Swapping side chains in a minibinder against toxin ChpB

The target was toxin ChpB from Gammaproteobacteria: MAKFVFHQASIVHLDFDPQAGREMSGPHFALVISNDEFNQSEMAMVCPITQGTYHREGGFTTSLMGTGTQTQGVVVANAAQVLDMKARNARFVEYVDSDTLDIVIAKVQAIIE

The starting design was a minibinder of 76 residues: QNNYKGFKPGVLTPKELKESYKLFKEMKDVMKELGPEDVYEIGEKFKEDMKNGMNALDALKDFFKDLKEALAKKNQ

Folding the sequences together gives this model.
């Protein structure tokens, strides 16, 4: 089994990665939006999932409230990153439903047009 | 002057996101034809480039170039 390969629509937990400069502490949940073929590289494009009311600004967040997930928060489409899943010690949490995934992807596409 | 306060290090700008997402779509068939082992092996360089601070879009362009070269050799 490829331990760091996740399907599109996976919510994953990520360990903190000390990057350069002022490191973001905090949310270690993210939604995988890249396709399954790319994800075989153990890299993935992910949108962070964040909590807190002030993170709801802008039209590019999608709330997980009422979607049936145990993971709480909003998916932030305009904060997408490409991450090394092994380097972040990614762990599978749960899938998001297809309607929620479609909304997030549509918001990502709206950023680009 | 400051660092990119509107976009944190590693977060894609709107332009970078647009181009990266387009590349994912364009690369899909190449990756399917190569298969998961080749994608993983070529992805090792991609991981190293990202680890060394290369911009994510530039790293993706290099990854896609390497995938296309590998597919061309496989089809000879």
């Amino acid at each position: 089994m490829a331990k760091f390969v996740f399907h599109q629509a996976s919510i994953v937990h990520l360990d903190f990665d000390p990057q350069a400069g002022r490191e973001m502490s905090g949310p270690h949940f993210a939604l995988v939006i890249s396709n399954d073929e790319f994800n075989q590289s153990e890299m993935a494009m992910v949108c962070p999932i964040t909590q807190g009311t002030y993170h709801r600004e802008g039209g590019f967040t999608t709330s997980l409230m009422g979607t049936g997930t145990q993971t709480q928060g909003v998916v932030v489409a305009n904060a997408a990153q490409v991450l090394d899943m092994k380097a972040r010690n990614a762990r599978f949490v749960e899938y998001v439903d297809s309607d929620t995934l479609d909304i997030v992807i549509a918001k990502v596409q709206a950023i680009i047009e | 002057q400051n660092n990119y306060k509107g976009f944190k290090p590693g977060v894609l700008t709107p332009k970078e996101l647009k181009e990266s997402y387009k590349l994912f779509k364009e690369m899909k068939d190449v990756m399917k034809e190569l298969g998961p082992e080749d994608v993983y092996e070529i992805g090792e360089k991609f991981k190293e480039d990202m680890k060394n601070g290369m911009n994510a879009l530039d790293a993706l362009k290099d990854f896609f170039k390497d995938l296309k070269e590998a597919l061309a050799k496989k089809n000879q």

All structures and outcomes here were computed predictions, and none was confirmed by experiment.

The first trial made the swap L60→Y in the binder's third helix, where leucine rested against the target's F38. The variant was expected to be a weaker binder, so the start remained the working design. Tyrosine touched target V82 instead of F38, suggesting that its larger, more polar ring did not fit the leucine's place.

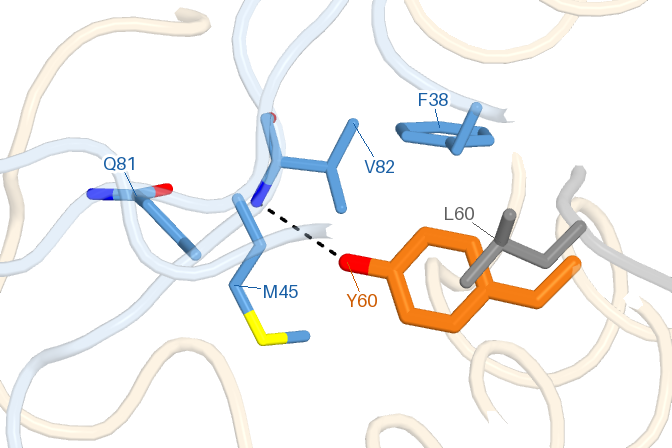
L60→Y, with the old side chain in gray, the new one in orange, and target F38, M45, Q81 and V82 in blue. In every panel, a dashed line is a polar contact in that particular model; some don't hold up in repeat predictions, and the text doesn't count them.

Next came K47→R in the second helix. Lysine lay against target E42, M43 and D84, forming a salt bridge with E42 and a hydrogen bond to the backbone of S41. Predicted binding stayed about the same, and lysine was retained. Arginine lost E42 but kept the other contacts, so another long, positive hydrogen-bond donor seemed adequate beside this acidic patch.

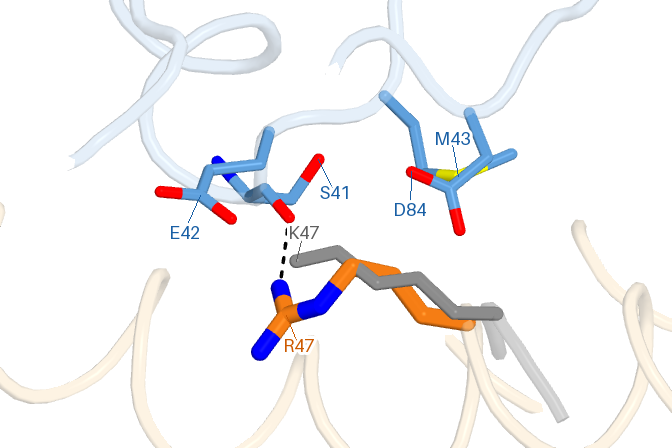
K47→R beside target S41, E42, M43 and D84.

The swap Y4→F removed a hydroxyl from a binder loop residue with no consistent target contact. The variant was expected to bind about as well and was not adopted. Phenylalanine also made no lasting contact, which probably left the target indifferent to the change.

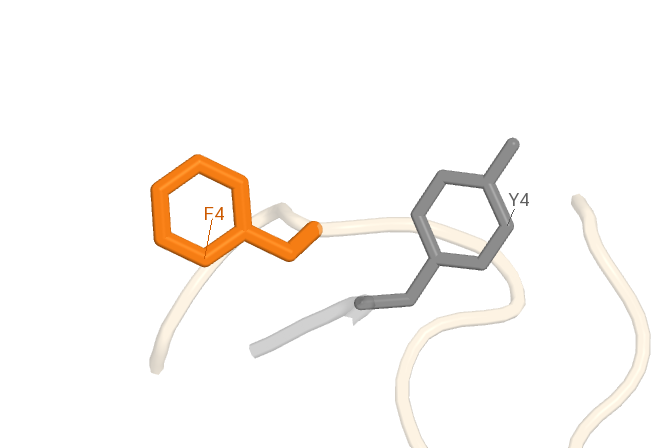
Y4→F, with the old binder laid onto the new pose and no target residue near enough to draw.

With K47→L, a hydrophobic side chain replaced the lysine that bonded to target S41 and E42. A much weaker binder was predicted, and the swap was dropped. Leucine still touched target M43 and D84 but made neither polar interaction. Since arginine had managed without the salt bridge, the likely cost was losing the hydrogen bond, the positive charge or both.

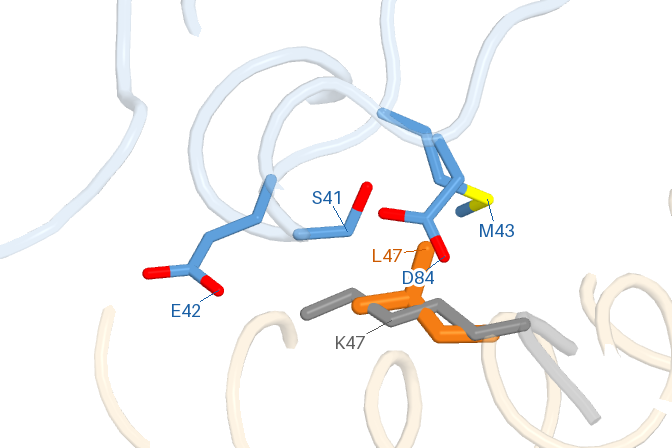
K47→L beside target S41, E42, M43 and D84.

In the binder's loop, L12→Y changed a leucine that touched target M45 and A80 and shared a backbone-to-backbone hydrogen bond with A80. This variant was expected to be a weaker binder and was set aside. Tyrosine lay against target M45 and V82 and let go of A80, while binder K47 lost its bond to target S41. The ring may have fitted less well than leucine, disturbing contacts some distance away.

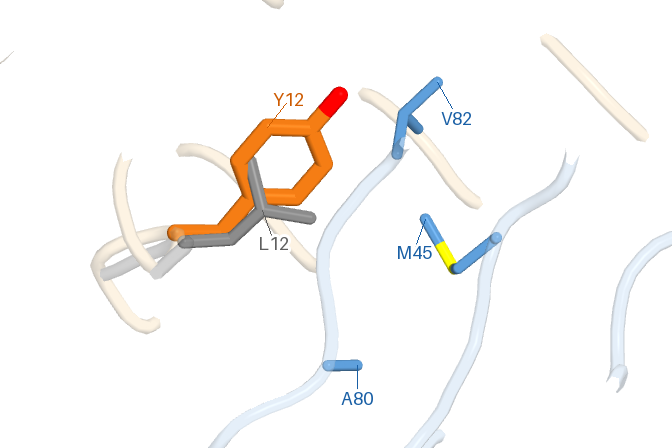
L12→Y with target M45, A80 and V82.

Nearby, F7→L replaced a loop phenylalanine that only grazed target N78. The prediction hardly moved, and phenylalanine stayed. Leucine found no stable partner. Binder L12 lost its bond to target A80, while other contacts appeared, including binder Y21 with target I33. Either the gains offset the losses, or that bond alone was not decisive.

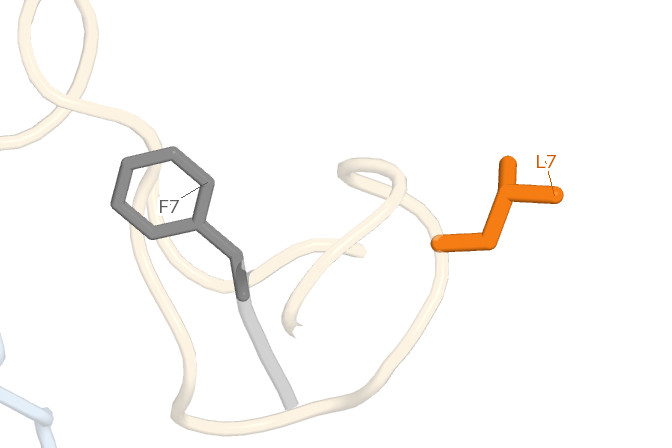
F7→L, with the old binder laid onto the new pose and no target residue close enough to show.

The following trial combined Y40→K in the second helix with L60→Y in the third, where the old residues touched target E42 and F38, respectively. The pair was expected to give a far weaker binder and was discarded. No reliable bound arrangement emerged, so contacts could not explain the result. L60→Y alone had cost less, which hinted that Y40→K added to the damage in this combination.

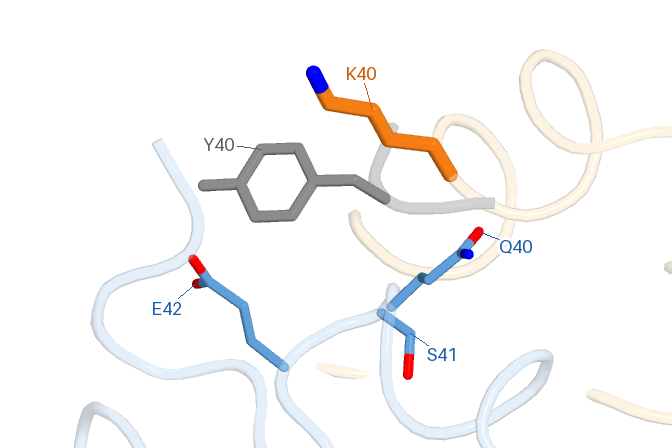
Y40→K near target Q40, S41 and E42.

In the first helix, M31→H replaced a methionine lying across target E37 and F38. Predicted binding fell sharply, and methionine was kept. The variant could not be placed on the target with confidence. A rigid, polar histidine was plausibly a poor substitute for a flexible, nonpolar chain that could mold itself to an aromatic ring.

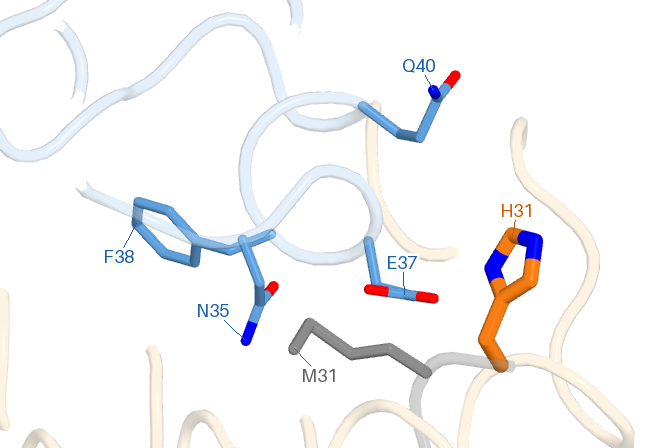
M31→H, laid onto the earlier design's pose, with target N35, E37, F38 and Q40.

The swap M31→D put aspartate at the same contact with target E37 and F38. It too was expected to make a much weaker binder and was rejected. Again the placement was uncertain. Repulsion from target E37 may have contributed, but the simplest reading of both swaps was that this position needed methionine's nonpolar reach.

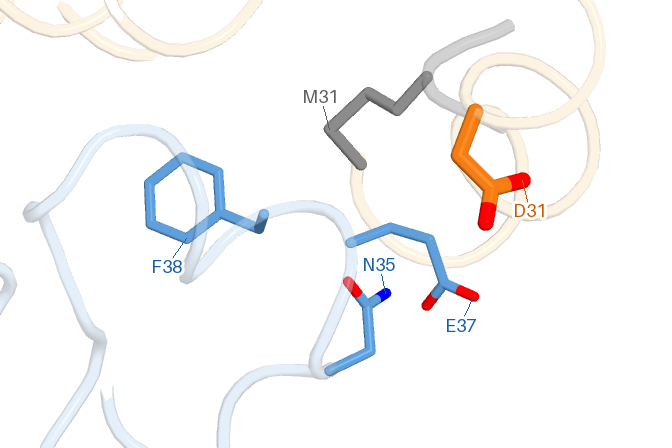
M31→D, laid onto the earlier design's pose, with target N35, E37 and F38.

Earlier in the first helix, L17→T changed a leucine that contacted target M45 and V108. The variant was expected to be a stronger binder and became the working design. Threonine kept both contacts, added target A80 and I111, and hydrogen-bonded to the A80 backbone. Its binder neighbor K18 also gained a bond to the backbone of target I111. The smaller side chain probably let this end of the helix settle more closely against the target's loops.

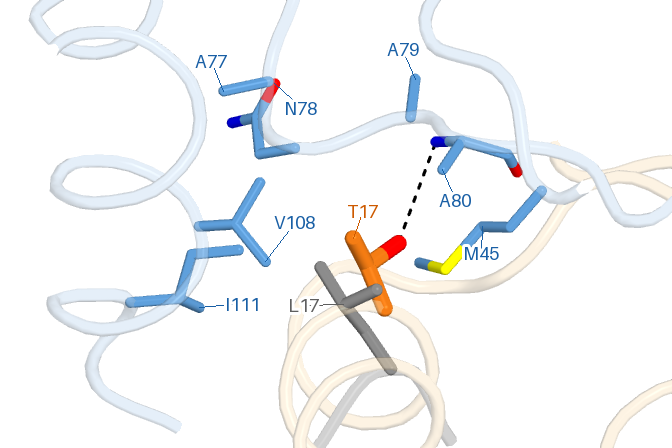
L17→T among target M45, A80, V108 and I111.

On that background, P36→Q replaced a second-helix proline that touched target Q40. No real change in binding was predicted, so proline remained. Glutamine touched the same residue. Binder T17 lost its hydrogen bond to target A80 without evident cost, suggesting that threonine's benefit did not rest on that bond alone.

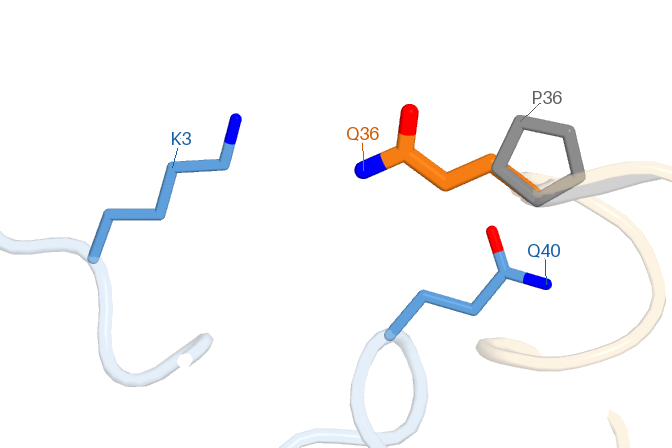
P36→Q with target K3 and Q40.

The swap K28→R altered a first-helix lysine that leaned on target E37. The result was expected to be an equally good binder, or nearly so, and was not carried forward. Arginine formed a salt bridge with target E37 and reached N35. Such charge pairs often gain little because both partners must give up water, which may have been the case here.

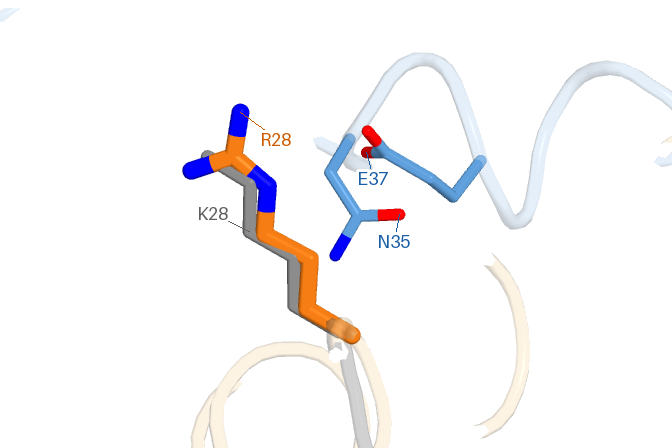
K28→R with target N35 and E37.

Back in the loop, L12→V shortened the leucine that touched target A80 and bonded to its backbone. The prediction was for a weaker binder, and leucine stayed. Valine only brushed target A80 and Q81, and binder T17 lost its bond to A80. With both a larger and a smaller residue faring worse, leucine's particular shape seemed to help seat the loop.

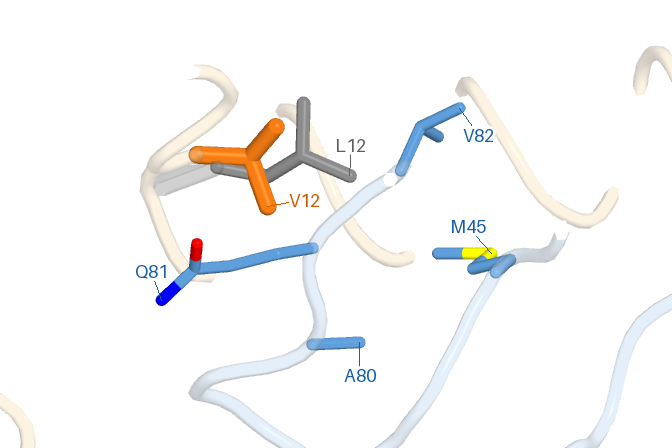
L12→V near target M45, A80, Q81 and V82.

Two first-helix swaps, T17→Y and K25→I, came together. Threonine sat among target M45, A80, V108 and I111, while lysine made glancing contact with target N35 and Q109. This variant was expected to be a far weaker binder, and neither swap was kept. Tyrosine hydrogen-bonded to the backbones of target A77, A79 and A80, isoleucine made no lasting contact, and the binder shifted, breaking the bond from its K18 to target I111. The bulky ring may have forced that shift despite its new bonds, although the two swaps were not tested separately.

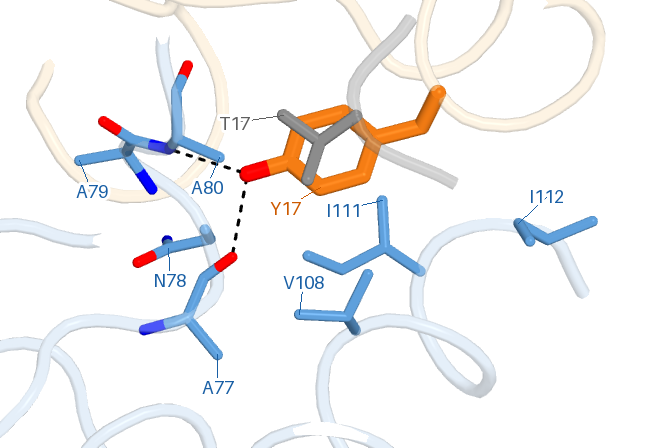
T17→Y among target A77, N78, A79, A80, V108 and I111.

In the second helix, D38→K was paired with F46→L. The aspartate had no regular target contact, and the phenylalanine touched target F38, M43 and V82. A stronger binder was predicted, and both swaps entered the working design. Lysine stayed clear of the target, while leucine kept F38 and M43 but lost V82, so the contacts did not explain the gain. An easier fit for leucine or a more favorable charge near an acidic target could have helped, but neither swap could be credited alone.

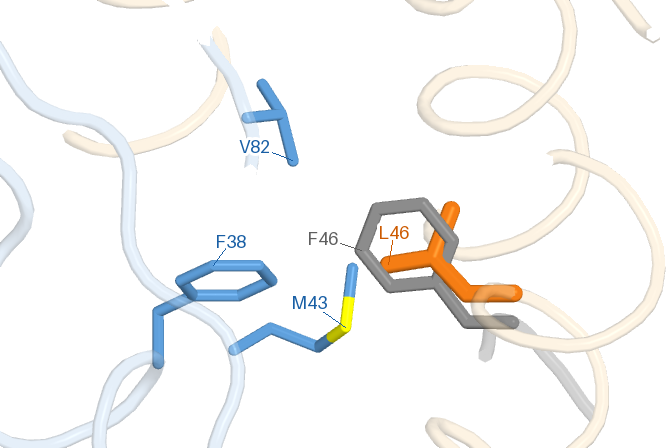
F46→L with target F38, M43 and V82.

The loop swap K8→R replaced a lysine that lightly touched target Q81. Expected binding was essentially unchanged, and lysine was retained. Arginine skimmed target M24, S25, G26 and P27, apparently trading one marginal contact for others.

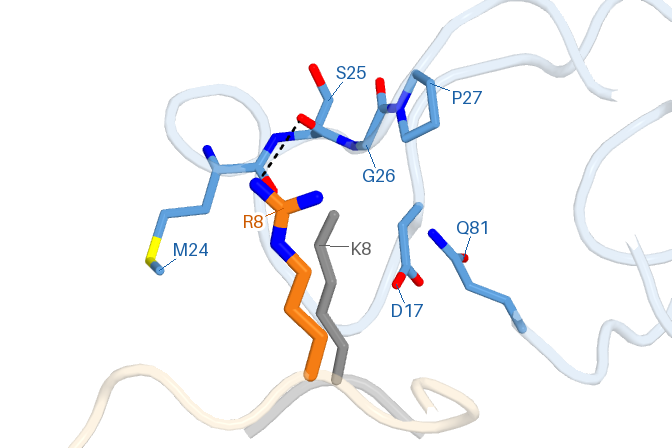
K8→R near target M24, S25, G26, P27 and Q81.

Another loop trial joined F7→W with L12→P. Phenylalanine had no persistent contact in the working design, whereas leucine touched target A80 and bonded to its backbone. Together the swaps were expected to yield a weaker binder and were left behind. Tryptophan reached target L14, V46, P48, Q81 and L83, but proline touched only Q81, and binder T17 lost its bond to target A80 and its contact with V108. Proline has neither leucine's shape nor a backbone NH, so it may have unseated the loop, though its share of the effect was not isolated.

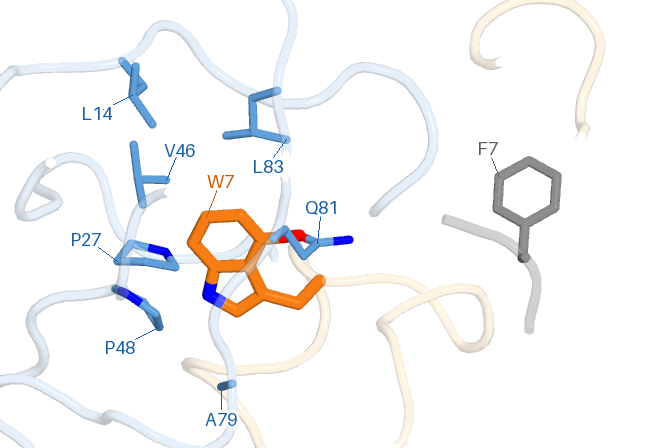
F7→W, with the old binder laid onto the new pose, among target L14, V46, P48, Q81 and L83.

In the first helix, F24→L replaced a phenylalanine that lay against target S34, F38 and M45 and made a backbone hydrogen bond to N35. The variant was expected to be a stronger binder and became the working design. Leucine preserved all those interactions. Elsewhere, binder K32 reached target E37 and binder A56 reached target V82, while binder T17 lost target M45. A smaller hydrophobic side chain may have allowed the helices to sit more snugly.

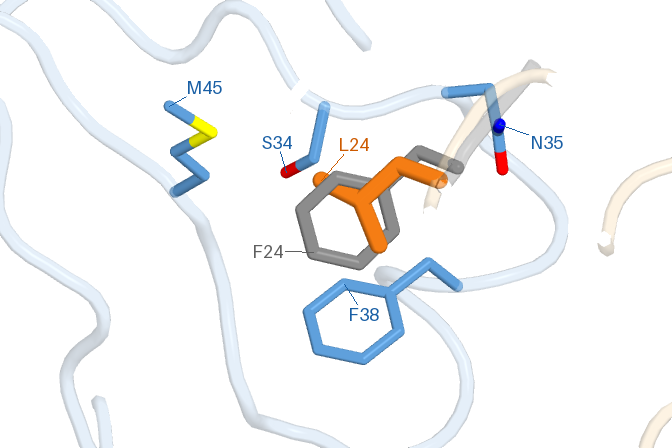
F24→L with target S34, N35, F38 and M45.

The best design overall carried L17→T, F24→L, D38→K and F46→L, and was expected to be a much stronger binder than the start, with a confidently predicted interface.

Its sequence was: QNNYKGFKPGVLTPKETKESYKLLKEMKDVMKELGPEKVYEIGEKLKEDMKNGMNALDALKDFFKDLKEALAKKNQ

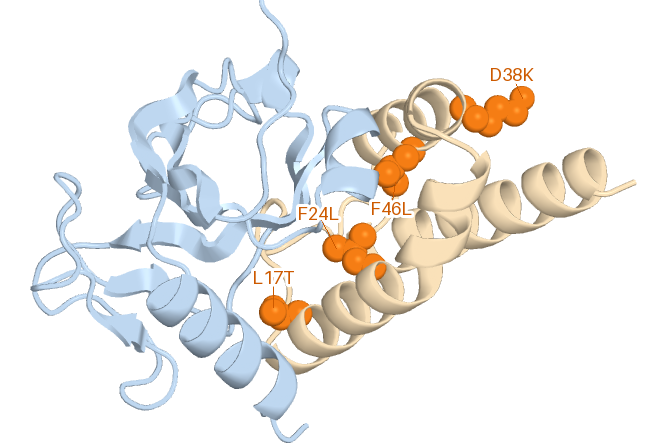
The whole final complex, with the target in pale blue, the binder in pale orange and the side chains that differ from the start as orange spheres.

Against ChpB, the predictions favored covering target F38, M43, M45 and V82 with moderately sized hydrophobic side chains. Binder L24, M31, L46, M50 and L60 supplied these, supported by F63 on target F38 and by Y21 against target I105, V108 and Q109. Leucine was preferred to the aromatic residues tried at binder positions 12, 24 and 60, and at position 46 it was part of a favorable pair with K38. Around that center, the predictions favored a small threonine at binder position 17, leucine at position 12 beside target A80, and a long, positive hydrogen-bond donor at position 47 facing target S41 and E42.

They argued against polar or charged replacements for binder M31, a nonpolar residue at position 47 and a shorter one at position 12. Tyrosine at binder position 17, lysine at 40 and proline at 12 were also suspect, though each appeared only alongside another swap. Added salt bridges, hydrogen bonds and peripheral contacts did not reliably improve predicted binding, which seemed to depend more on side chains that fitted the central hydrophobic surface without crowding it.